Student: The target is ribosomal-protein-alanine N-acetyltransferase from Thermoprotei.

Target sequence: MASYSSLRADKGLILQKHVNVSVREARKEELEDILVIENLSFKDPYPLFILEFYLKLCPETFLVAEHNGKVVGFVIGLKRGWGWGHIISIAVHPSFRGRGIGKTLMVECIKRLSSMGTKRIRLEVRVSNEKAIRLYKELGFEIKDVLPRYYKDGEDAYLMVLDLGNVQ

Starting nanobody sequence: QLQLVESGGGLVQAGGSMRLSCAASGSISGAVVGWHRQAPGKQRELVAAILGGDIVYDDSVKGRFTISRDNTKNTVYLQMNSLKVEDTAVYYCARTGSGDPSTYYWGQGTQVTVSS

This is the structural model for those sequences.
Amino acid sequence: MASYSSLRADKGLILQKHVNVSVREARKEELEDILVIENLSFKDPYPLFILEFYLKLCPETFLVAEHNGKVVGFVIGLKRGWGWGHIISIAVHPSFRGRGIGKTLMVECIKRLSSMGTKRIRLEVRVSNEKAIRLYKELGFEIKDVLPRYYKDGEDAYLMVLDLGNVQ
Amino acid sequence: QLQLVESGGGLVQAGGSMRLSCAASGSISGAVVGWHRQAPGKQRELVAAILGGDIVYDDSVKGRFTISRDNTKNTVYLQMNSLKVEDTAVYYCARTGSGDPSTYYWGQGTQVTVSS
């Protein structure tokens, strides 16, 4: 199990090297591939229009993980006002999960949001999604609130926040 | 329950201007609201969209089209200037559900025809 500081310091180099993954900005031509991953990953997936909206709005923080020429994961980060960032969506293709790709995507997205002047980053996550919550805690996110019946099926969300002034 | 009513379409000469309106029956606060268009034989494509203060445009309309909203009237507008024949299409207003971006509602559409 890689330590948190080791993974941060290496930019996910060990994981990228083992899975041969590169992280880069998404391209418009890849939106259908991203939509497939979105549909496989969420009970309430975003439609193509919403993915296109975010790609046009925040291209520098809409990232894909690429393996052998194919998109295997993505993350959408958005710079908000007043020093806030927001992780809109993150997913890894089911066949590629468990290899640290999600963490690699998050680390790069957070780095870019930070370089754009973001001081704090928020996200919402299903209270039942124990694996995602564990990952976000490893990255320094803390649960700050419970949003009752946030999701369409009535499930609550945790509001989690990463304060970039405290990440060390 | 949610209804979207587009208005303002019609026939216009190339180089002309036209303003489309989309009136929603409920609040548009917290939703992505946008305009799409579908030309004959083509797929429906995003033209412009707005969420809060964030606005996006398709590259083919940047500098010519302006999207705006009036939350007190639950109405979104599309000001279309320097119209081209290629802009001929049925224009649809669309929005997400409040707090539910996976649900998407469409208006009935309004025809815009740009003649040469």
């Amino acid at each position: 199990m890689a330590s948190y500081s080791s993974l941060r310091a290496d930019k996910g180099l060990i994981l990228q090297k083992h899975v041969n993954v590169s992280v880069r900005e998404a391209r418009k031509e890849e939106l259908e591939d991203i939509l497939v991953i979105e549909n496989l990953s969420f009970k309430d997936p975003y439609p193509l229009f919403i993915l296109e909206f975010y790609l046009k709005l925040c291209p520098e923080t809409f990232l894909v993980a690429e393996h052998n020429g194919k998109v295997v994961g993505f993350v959408i980060g958005l710079k908000r006002g007043w020093g806030w960032g927001h992780i809109i969506s993150i997913a890894v293709h089911p066949s590629f999960r468990g290899r640290g790709i999600g963490k690699t995507l998050m680390v790069e997205c957070i780095k870019r949001l930070s370089s754009m002047g973001t001081k704090r980053i928020r996200l919402e996550v299903r209270v039942s999604n124990e694996k995602a919550i564990r990952l976000y805690k490893e990255l320094g996110f803390e649960i700050k609130d419970v949003l009752p019946r946030y999701y369409k099926d009535g499930e609550d969300a945790y509001l989690m926040v990463l304060d970039l002034g405290n990440v060390q | 329950q949610l209804q979207l009513v587009e208005s303002g379409g019609g026939l216009v000469q190339a180089g002309g201007s036209m303003r489309l309106s989309c009136a929603a029956s409920g609040s548009i606060s917290g939703a992505v609201v946008g305009w799409h268009r579908q030309a004959p034989g083509k797929q429906r494509e995003l033209v412009a969209a707005i969420l809060g203060g964030d606005i996006v445009y398709d590259d083919s309309v940047k500098g010519r089209f302006t999207i705006s909203r009036d939350n007190t009237k639950n109405t979104v507008y599309l000001q279309m200037n320097s119209l081209k024949v290629e802009d001929t299409a049925v224009y649809y207003c669309a929005r997400t559900g409040s707090g539910d971006p996976s649900t998407y509602y469409w208006g009935q559409g309004t025809q815009v025809t740009v003649s040469s």

All structures and shifts in binding here are predictions, not measurements.

Numbering each chain sequentially, would ordering L51T with D100N give me a better binder?

Tutor: No, a predicted equivalent, so the starting design stays as the parent, the one we build on. Binder Thr51 touches target Phe53 as leucine does. Asn100 gives up the aspartate's salt bridge to target Lys152, and binder Asp58 loses its bridge to target Lys28. Binder Ser102 gains a hydrogen bond to the backbone of target Asp44, which may compensate.

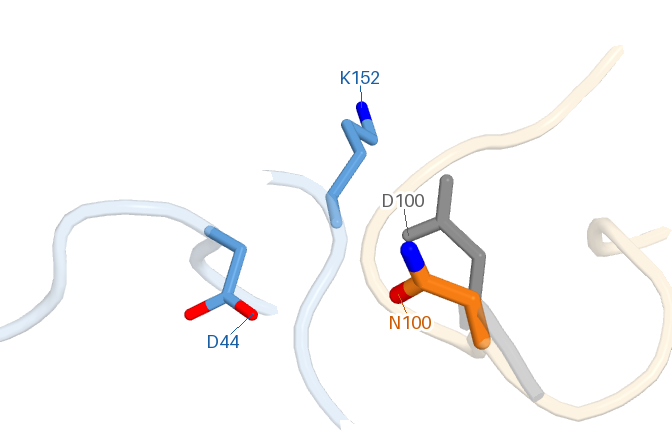
D100N beside target Asp44 and Lys152, with the old side chain gray, the new one orange and target residues blue. In every panel, a dashed line is a polar contact in that particular model; the text follows the consensus of the predictions, so the two can differ.

Student: True or false: D54L with V56F would cost some binding.

Tutor: True, binding is predicted to fall. In the parent, Asp54 rests on target Leu57, and Val56 fits against target Phe53, Lys56 and Leu57. A phenyl ring may be too bulky there, but the variant cannot be placed reliably, so its contacts are unknown.

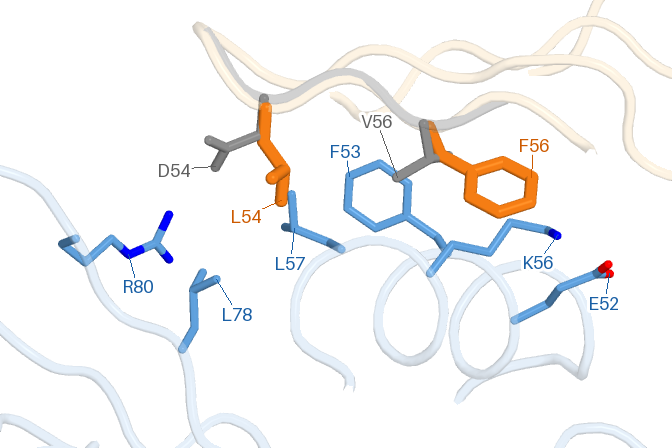
V56F and D54L laid onto the parent's pose, near target Phe53, Lys56 and Leu57.

Student: Does Y57L with D58L reduce affinity?

Tutor: Yes, it reduces predicted affinity. Binder Tyr57 only grazes target Lys56, while Asp58 pairs with target Lys28, despite the like charge of target Glu52 nearby. Leucine cannot form that bridge, but the first step loses it harmlessly, so that is an incomplete explanation. The new binding position is uncertain.

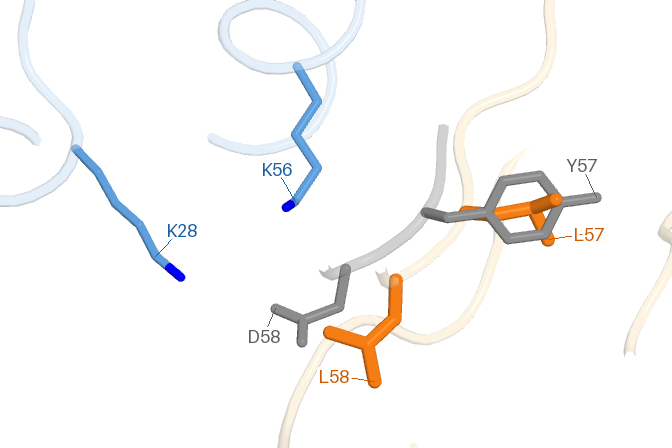
D58L and Y57L with target Lys28 and Lys56.

Student: Is the variant with A49P and V56L stronger or weaker than the parent?

Tutor: Far weaker, by prediction, and without a dependable pose. Binder Ala49 and Val56 both lie against target Phe53. Proline removes a backbone hydrogen-bond donor and could distort the strand, while leucine could crowd the target helix.

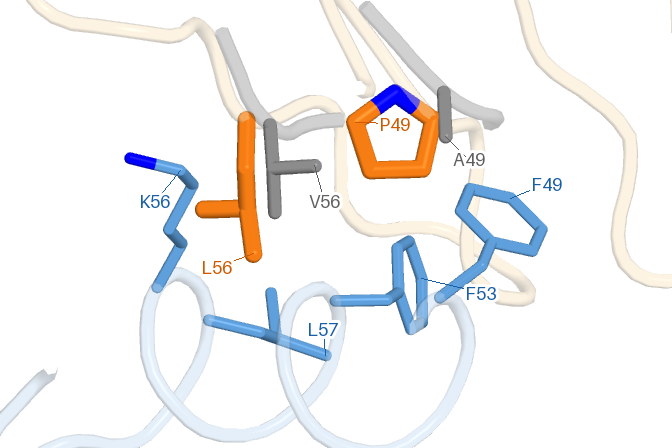
V56L and A49P laid onto the parent's pose, near target Phe49, Phe53, Lys56 and Leu57.

Student: Would S102I with Y104W give me a better binder?

Tutor: No, it is expected to be worse. The parent's Ser102 sits against target Asp44, and its Tyr104 against target Phe49. Isoleucine offers a carboxylate no polar partner, and tryptophan needs extra room. Either could matter, though no trustworthy arrangement emerges to show it.

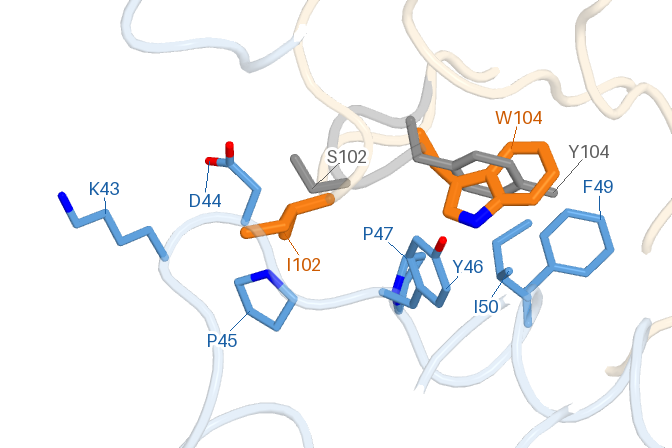
S102I and Y104W laid onto the parent's pose, near target Asp44, Pro47 and Phe49.

Student: True or false: P101W with S102I would lose binding.

Tutor: True, computed binding drops. Binder Pro101 contacts target Tyr46, and where tryptophan would settle is unclear. S102I recurs, suggesting that a hydrophobic branch suits target Asp44 poorly, though neither step isolates it.

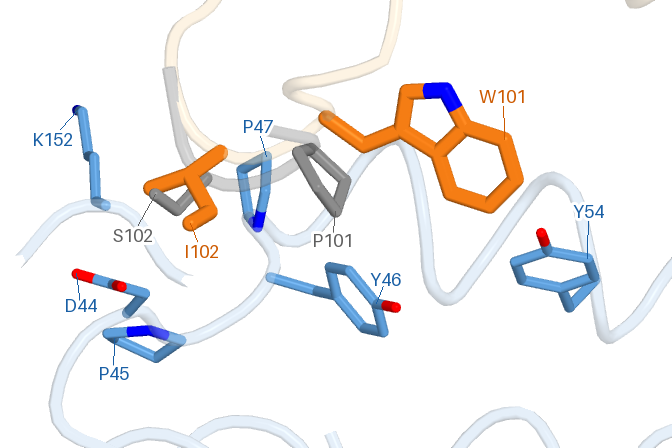
P101W and S102I near target Asp44, Tyr46 and Tyr54.

Student: Does L51W with T96N lower affinity?

Tutor: Yes, sharply, in the prediction. Binder Leu51 meets target Phe53, and binder Thr96 meets target Ile50. Tryptophan may overfill its space, while asparagine lacks the methyl group that suits threonine to a nonpolar neighbor. With no reliable pose, both remain inferences.

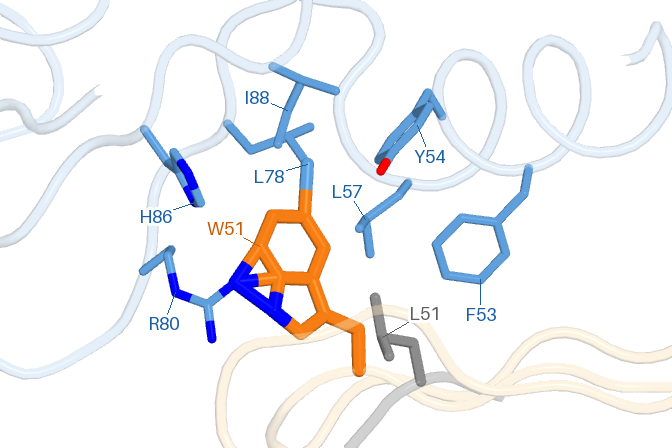
L51W near target Phe53, Tyr54 and Leu57.

Student: Is D58Q with T103Q stronger or weaker than the parent?

Tutor: Weaker, as modelled. Glutamine removes the charge that binder Asp58 offers target Lys28, and may be too long to reproduce binder Thr103's hydrogen bond to target Lys152. The new contacts are unresolved, and the starting design remains the parent.

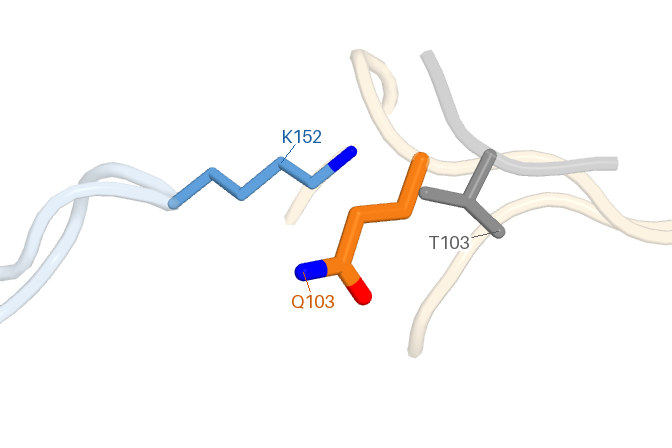
T103Q beside target Lys152.

Student: Would ordering L51S with P101L improve on what I have?

Tutor: Yes, it is predicted to bind far better, and it becomes the parent. Where proline touches only target Tyr46, binder Leu101 also reaches target Ile50 and Tyr54, plausibly burying more hydrophobic surface. Binder Ser51 keeps the contact with target Phe53, while the bridge from binder Asp58 to target Lys28 disappears. The contacts point toward leucine, but the two changes arrive together.

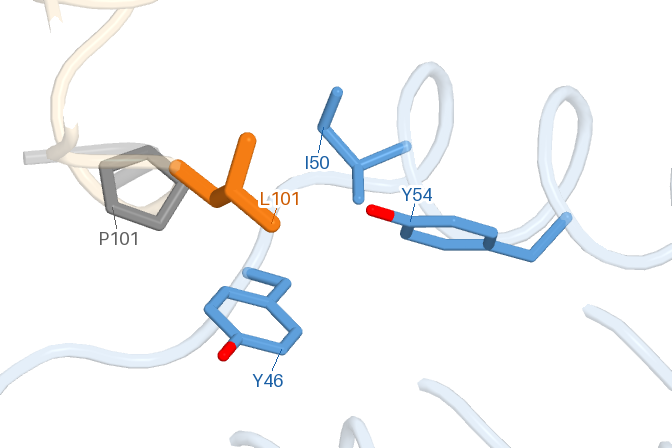
P101L with target Tyr46, Ile50 and Tyr54.

Student: True or false: S29T with L101P would cost binding.

Tutor: True, predicted binding is lost. Restoring proline gives up target Ile50 and Tyr54, leaving Tyr46, although binder Thr96 picks up target Phe49. Binder position 29 has no lasting contact either way, which supports the idea that leucine's reach matters.

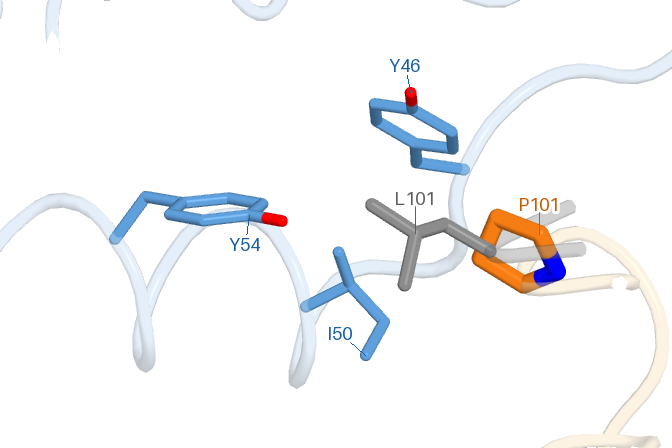
L101P with target Tyr46, Ile50 and Tyr54.

Student: Does V56Q with D100W reduce affinity?

Tutor: Yes, the expected drop is large. Glutamine puts a polar amide where binder Val56 nestles against target Phe53, Lys56 and Leu57. Binder Asp100 only brushes target Lys152 in this parent, but tryptophan may be hard to accommodate in the loop. The variant has no dependable placement to settle it.

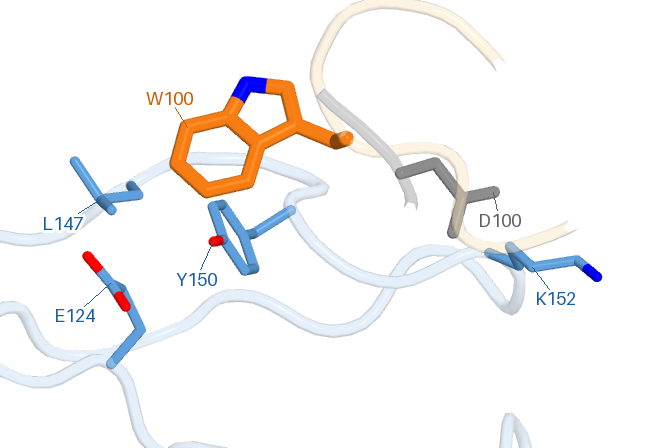
D100W laid onto the parent's pose, near target Tyr150 and Lys152.

Student: Is the variant with A49I and D54M stronger or weaker?

Tutor: Much weaker, by prediction. Binder Ile49 still touches target Phe53, and Met54 keeps target Leu57 while adding Leu78. However, binder Val32 loses target Phe53, and binder Asp58 loses the salt bridge it makes to target Lys56 in this parent. Added bulk may be prying neighboring contacts apart.

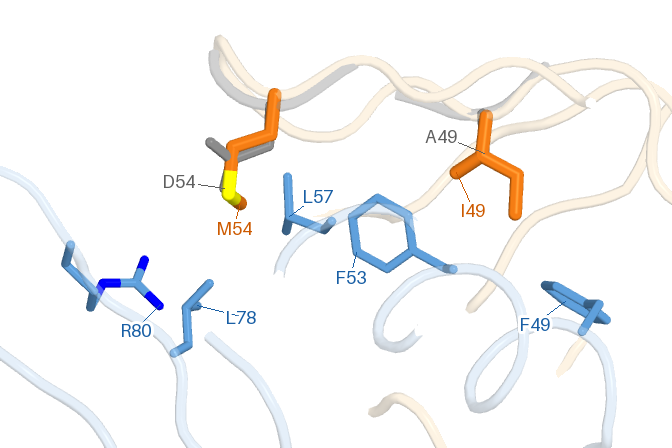
D54M and A49I near target Phe53, Leu57 and Leu78.

Student: Would A49I with S102Y give me a better binder?

Tutor: No, a far worse one is predicted, with no clear pose. Binder Ala49, against target Phe53, and Ser102, against target Asp44, both give way to larger residues. Every replacement of Ala49 so far accompanies a large loss, hinting at tight space, though each has a companion change.

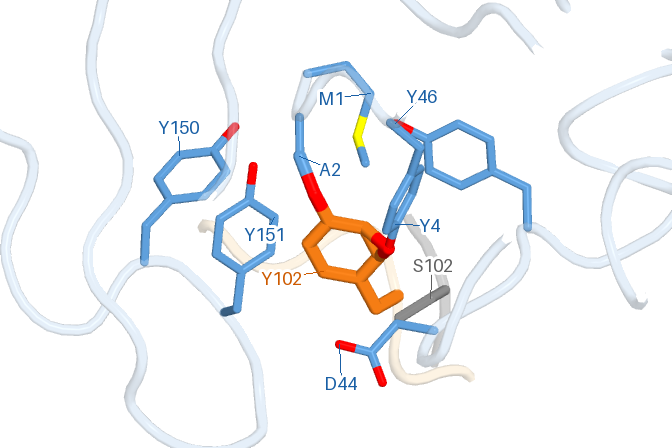
S102Y near target Asp44, Tyr46 and Tyr151.

Student: True or false: S51T with L101P would sacrifice binding.

Tutor: True, and the computed loss is large. Binder Pro101 again reaches only target Tyr46, Thr51 loses serine's steady contact with target Phe53, and the binder shifts. Threonine is tolerated in the first step, so it seems unlikely to be unsuitable in itself.

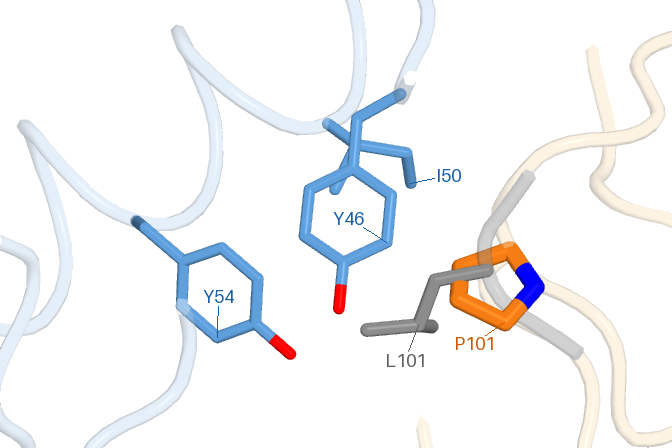
L101P beside target Tyr46, Ile50 and Tyr54.

Student: Does G52P with S98N reduce affinity?

Tutor: No, it raises predicted affinity, and this becomes the parent. Neither binder position touches the target consistently, before or after, so contacts do not explain the gain. Proline might stiffen the CDR2 loop in a useful shape, but Asn98 could also contribute.

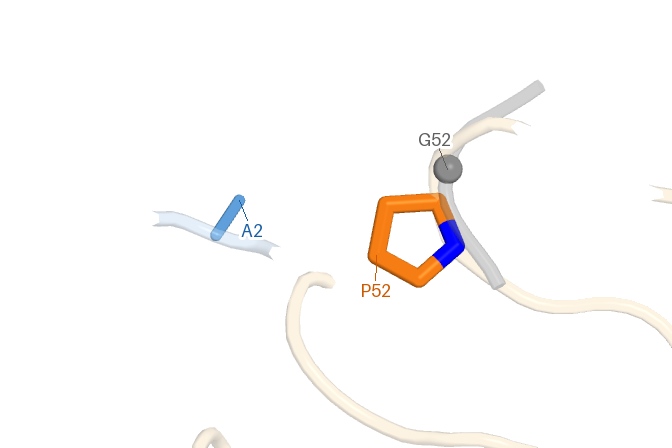
G52P with target Ala2.

Student: Is G30R with G99D stronger or weaker than that parent?

Tutor: Neither; it is predicted to be about on par, and the parent stays. Like the glycines they replace, both charged residues lack steady partners on the target, which may explain the indifference.

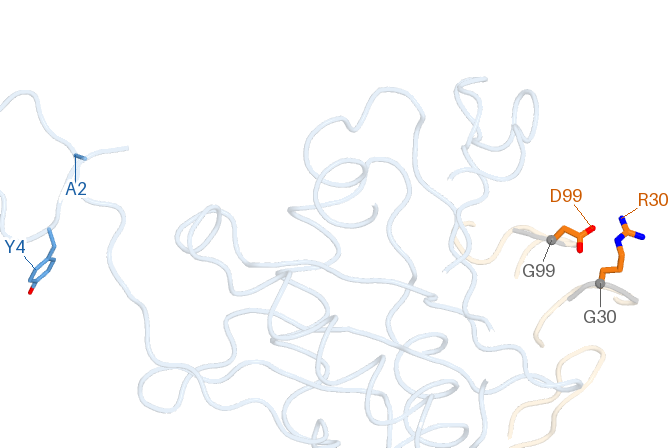
G99D and G30R with target Ala2 and Tyr4.

Student: Would ordering P52V with S102Y get me a better binder?

Tutor: No, a much worse one, as modelled. Binder position 52 still makes no regular contact. Tyr102 touches target Asp44, Tyr46 and Lys152, but lacks the hydrogen bond this parent's Ser102 makes to Lys152. Losing that bond, or proline's rigidity, may outweigh the wider contact.

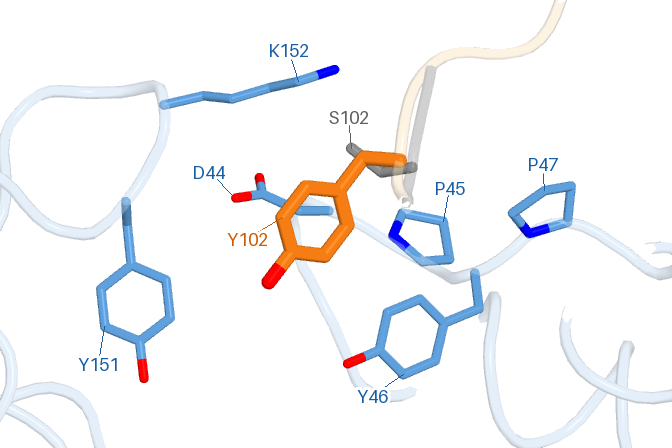
S102Y with target Asp44, Tyr46 and Lys152.

Student: True or false: G30M with Y104I would cost some binding.

Tutor: False; it gains predicted binding, and both changes are kept. Binder Ile104 lies against target Pro47 and Phe49, just as tyrosine does, and Met30 has no persistent contact. A compact hydrophobic group may fit that patch better, but the contacts do not reveal which change helps.

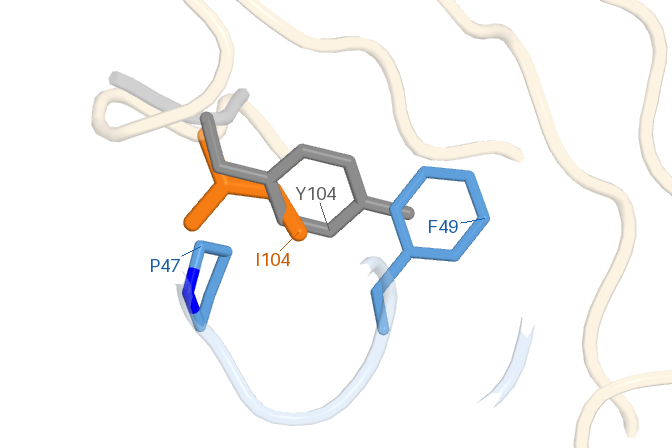
Y104I with target Pro47 and Phe49.

Student: Which design comes out best overall?

Tutor: This one, carrying G30M, L51S, G52P, S98N, P101L and Y104I. It is predicted to bind far better than the start, with a confidently modelled interface.

Final sequence: QLQLVESGGGLVQAGGSMRLSCAASGSISMAVVGWHRQAPGKQRELVAAISPGDIVYDDSVKGRFTISRDNTKNTVYLQMNSLKVEDTAVYYCARTGNGDLSTIYWGQGTQVTVSS

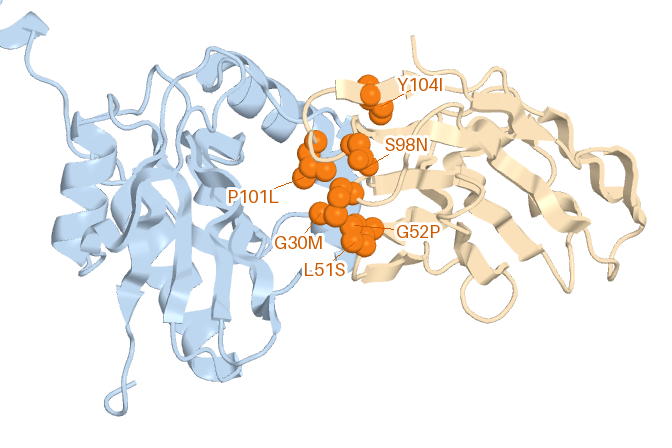
The whole final complex, with the target pale blue, the binder pale orange and side chains that differ from the start as orange spheres.

Student: What does this target want from a binder?

Tutor: The predictions favor compact side chains over the target's helical Phe49, Ile50, Phe53 and Leu57. Binder Val32, Ala49, Ser51, Asp54, Val56, Ala94 and Thr96 cover that face, helped by framework His36 and Leu46. In CDR3, they favor medium-sized aliphatic residues: Leu101 spanning target Tyr46, Ile50 and Tyr54, and Ile104 against target Pro47 and Phe49.

Around that core, the favored design stays polar. Binder Asp58 pairs with target Lys28 and Lys56, while binder Asp100, Ser102 and Thr103 engage target Lys152, though the salt bridges to Lys28 and Lys152 appear dispensable.

The predictions argue against enlarging binder Ala49, replacing Val56, putting isoleucine or tyrosine at 102, or returning to proline at 101. Since the changes all come in pairs, each of these preferences is an inference.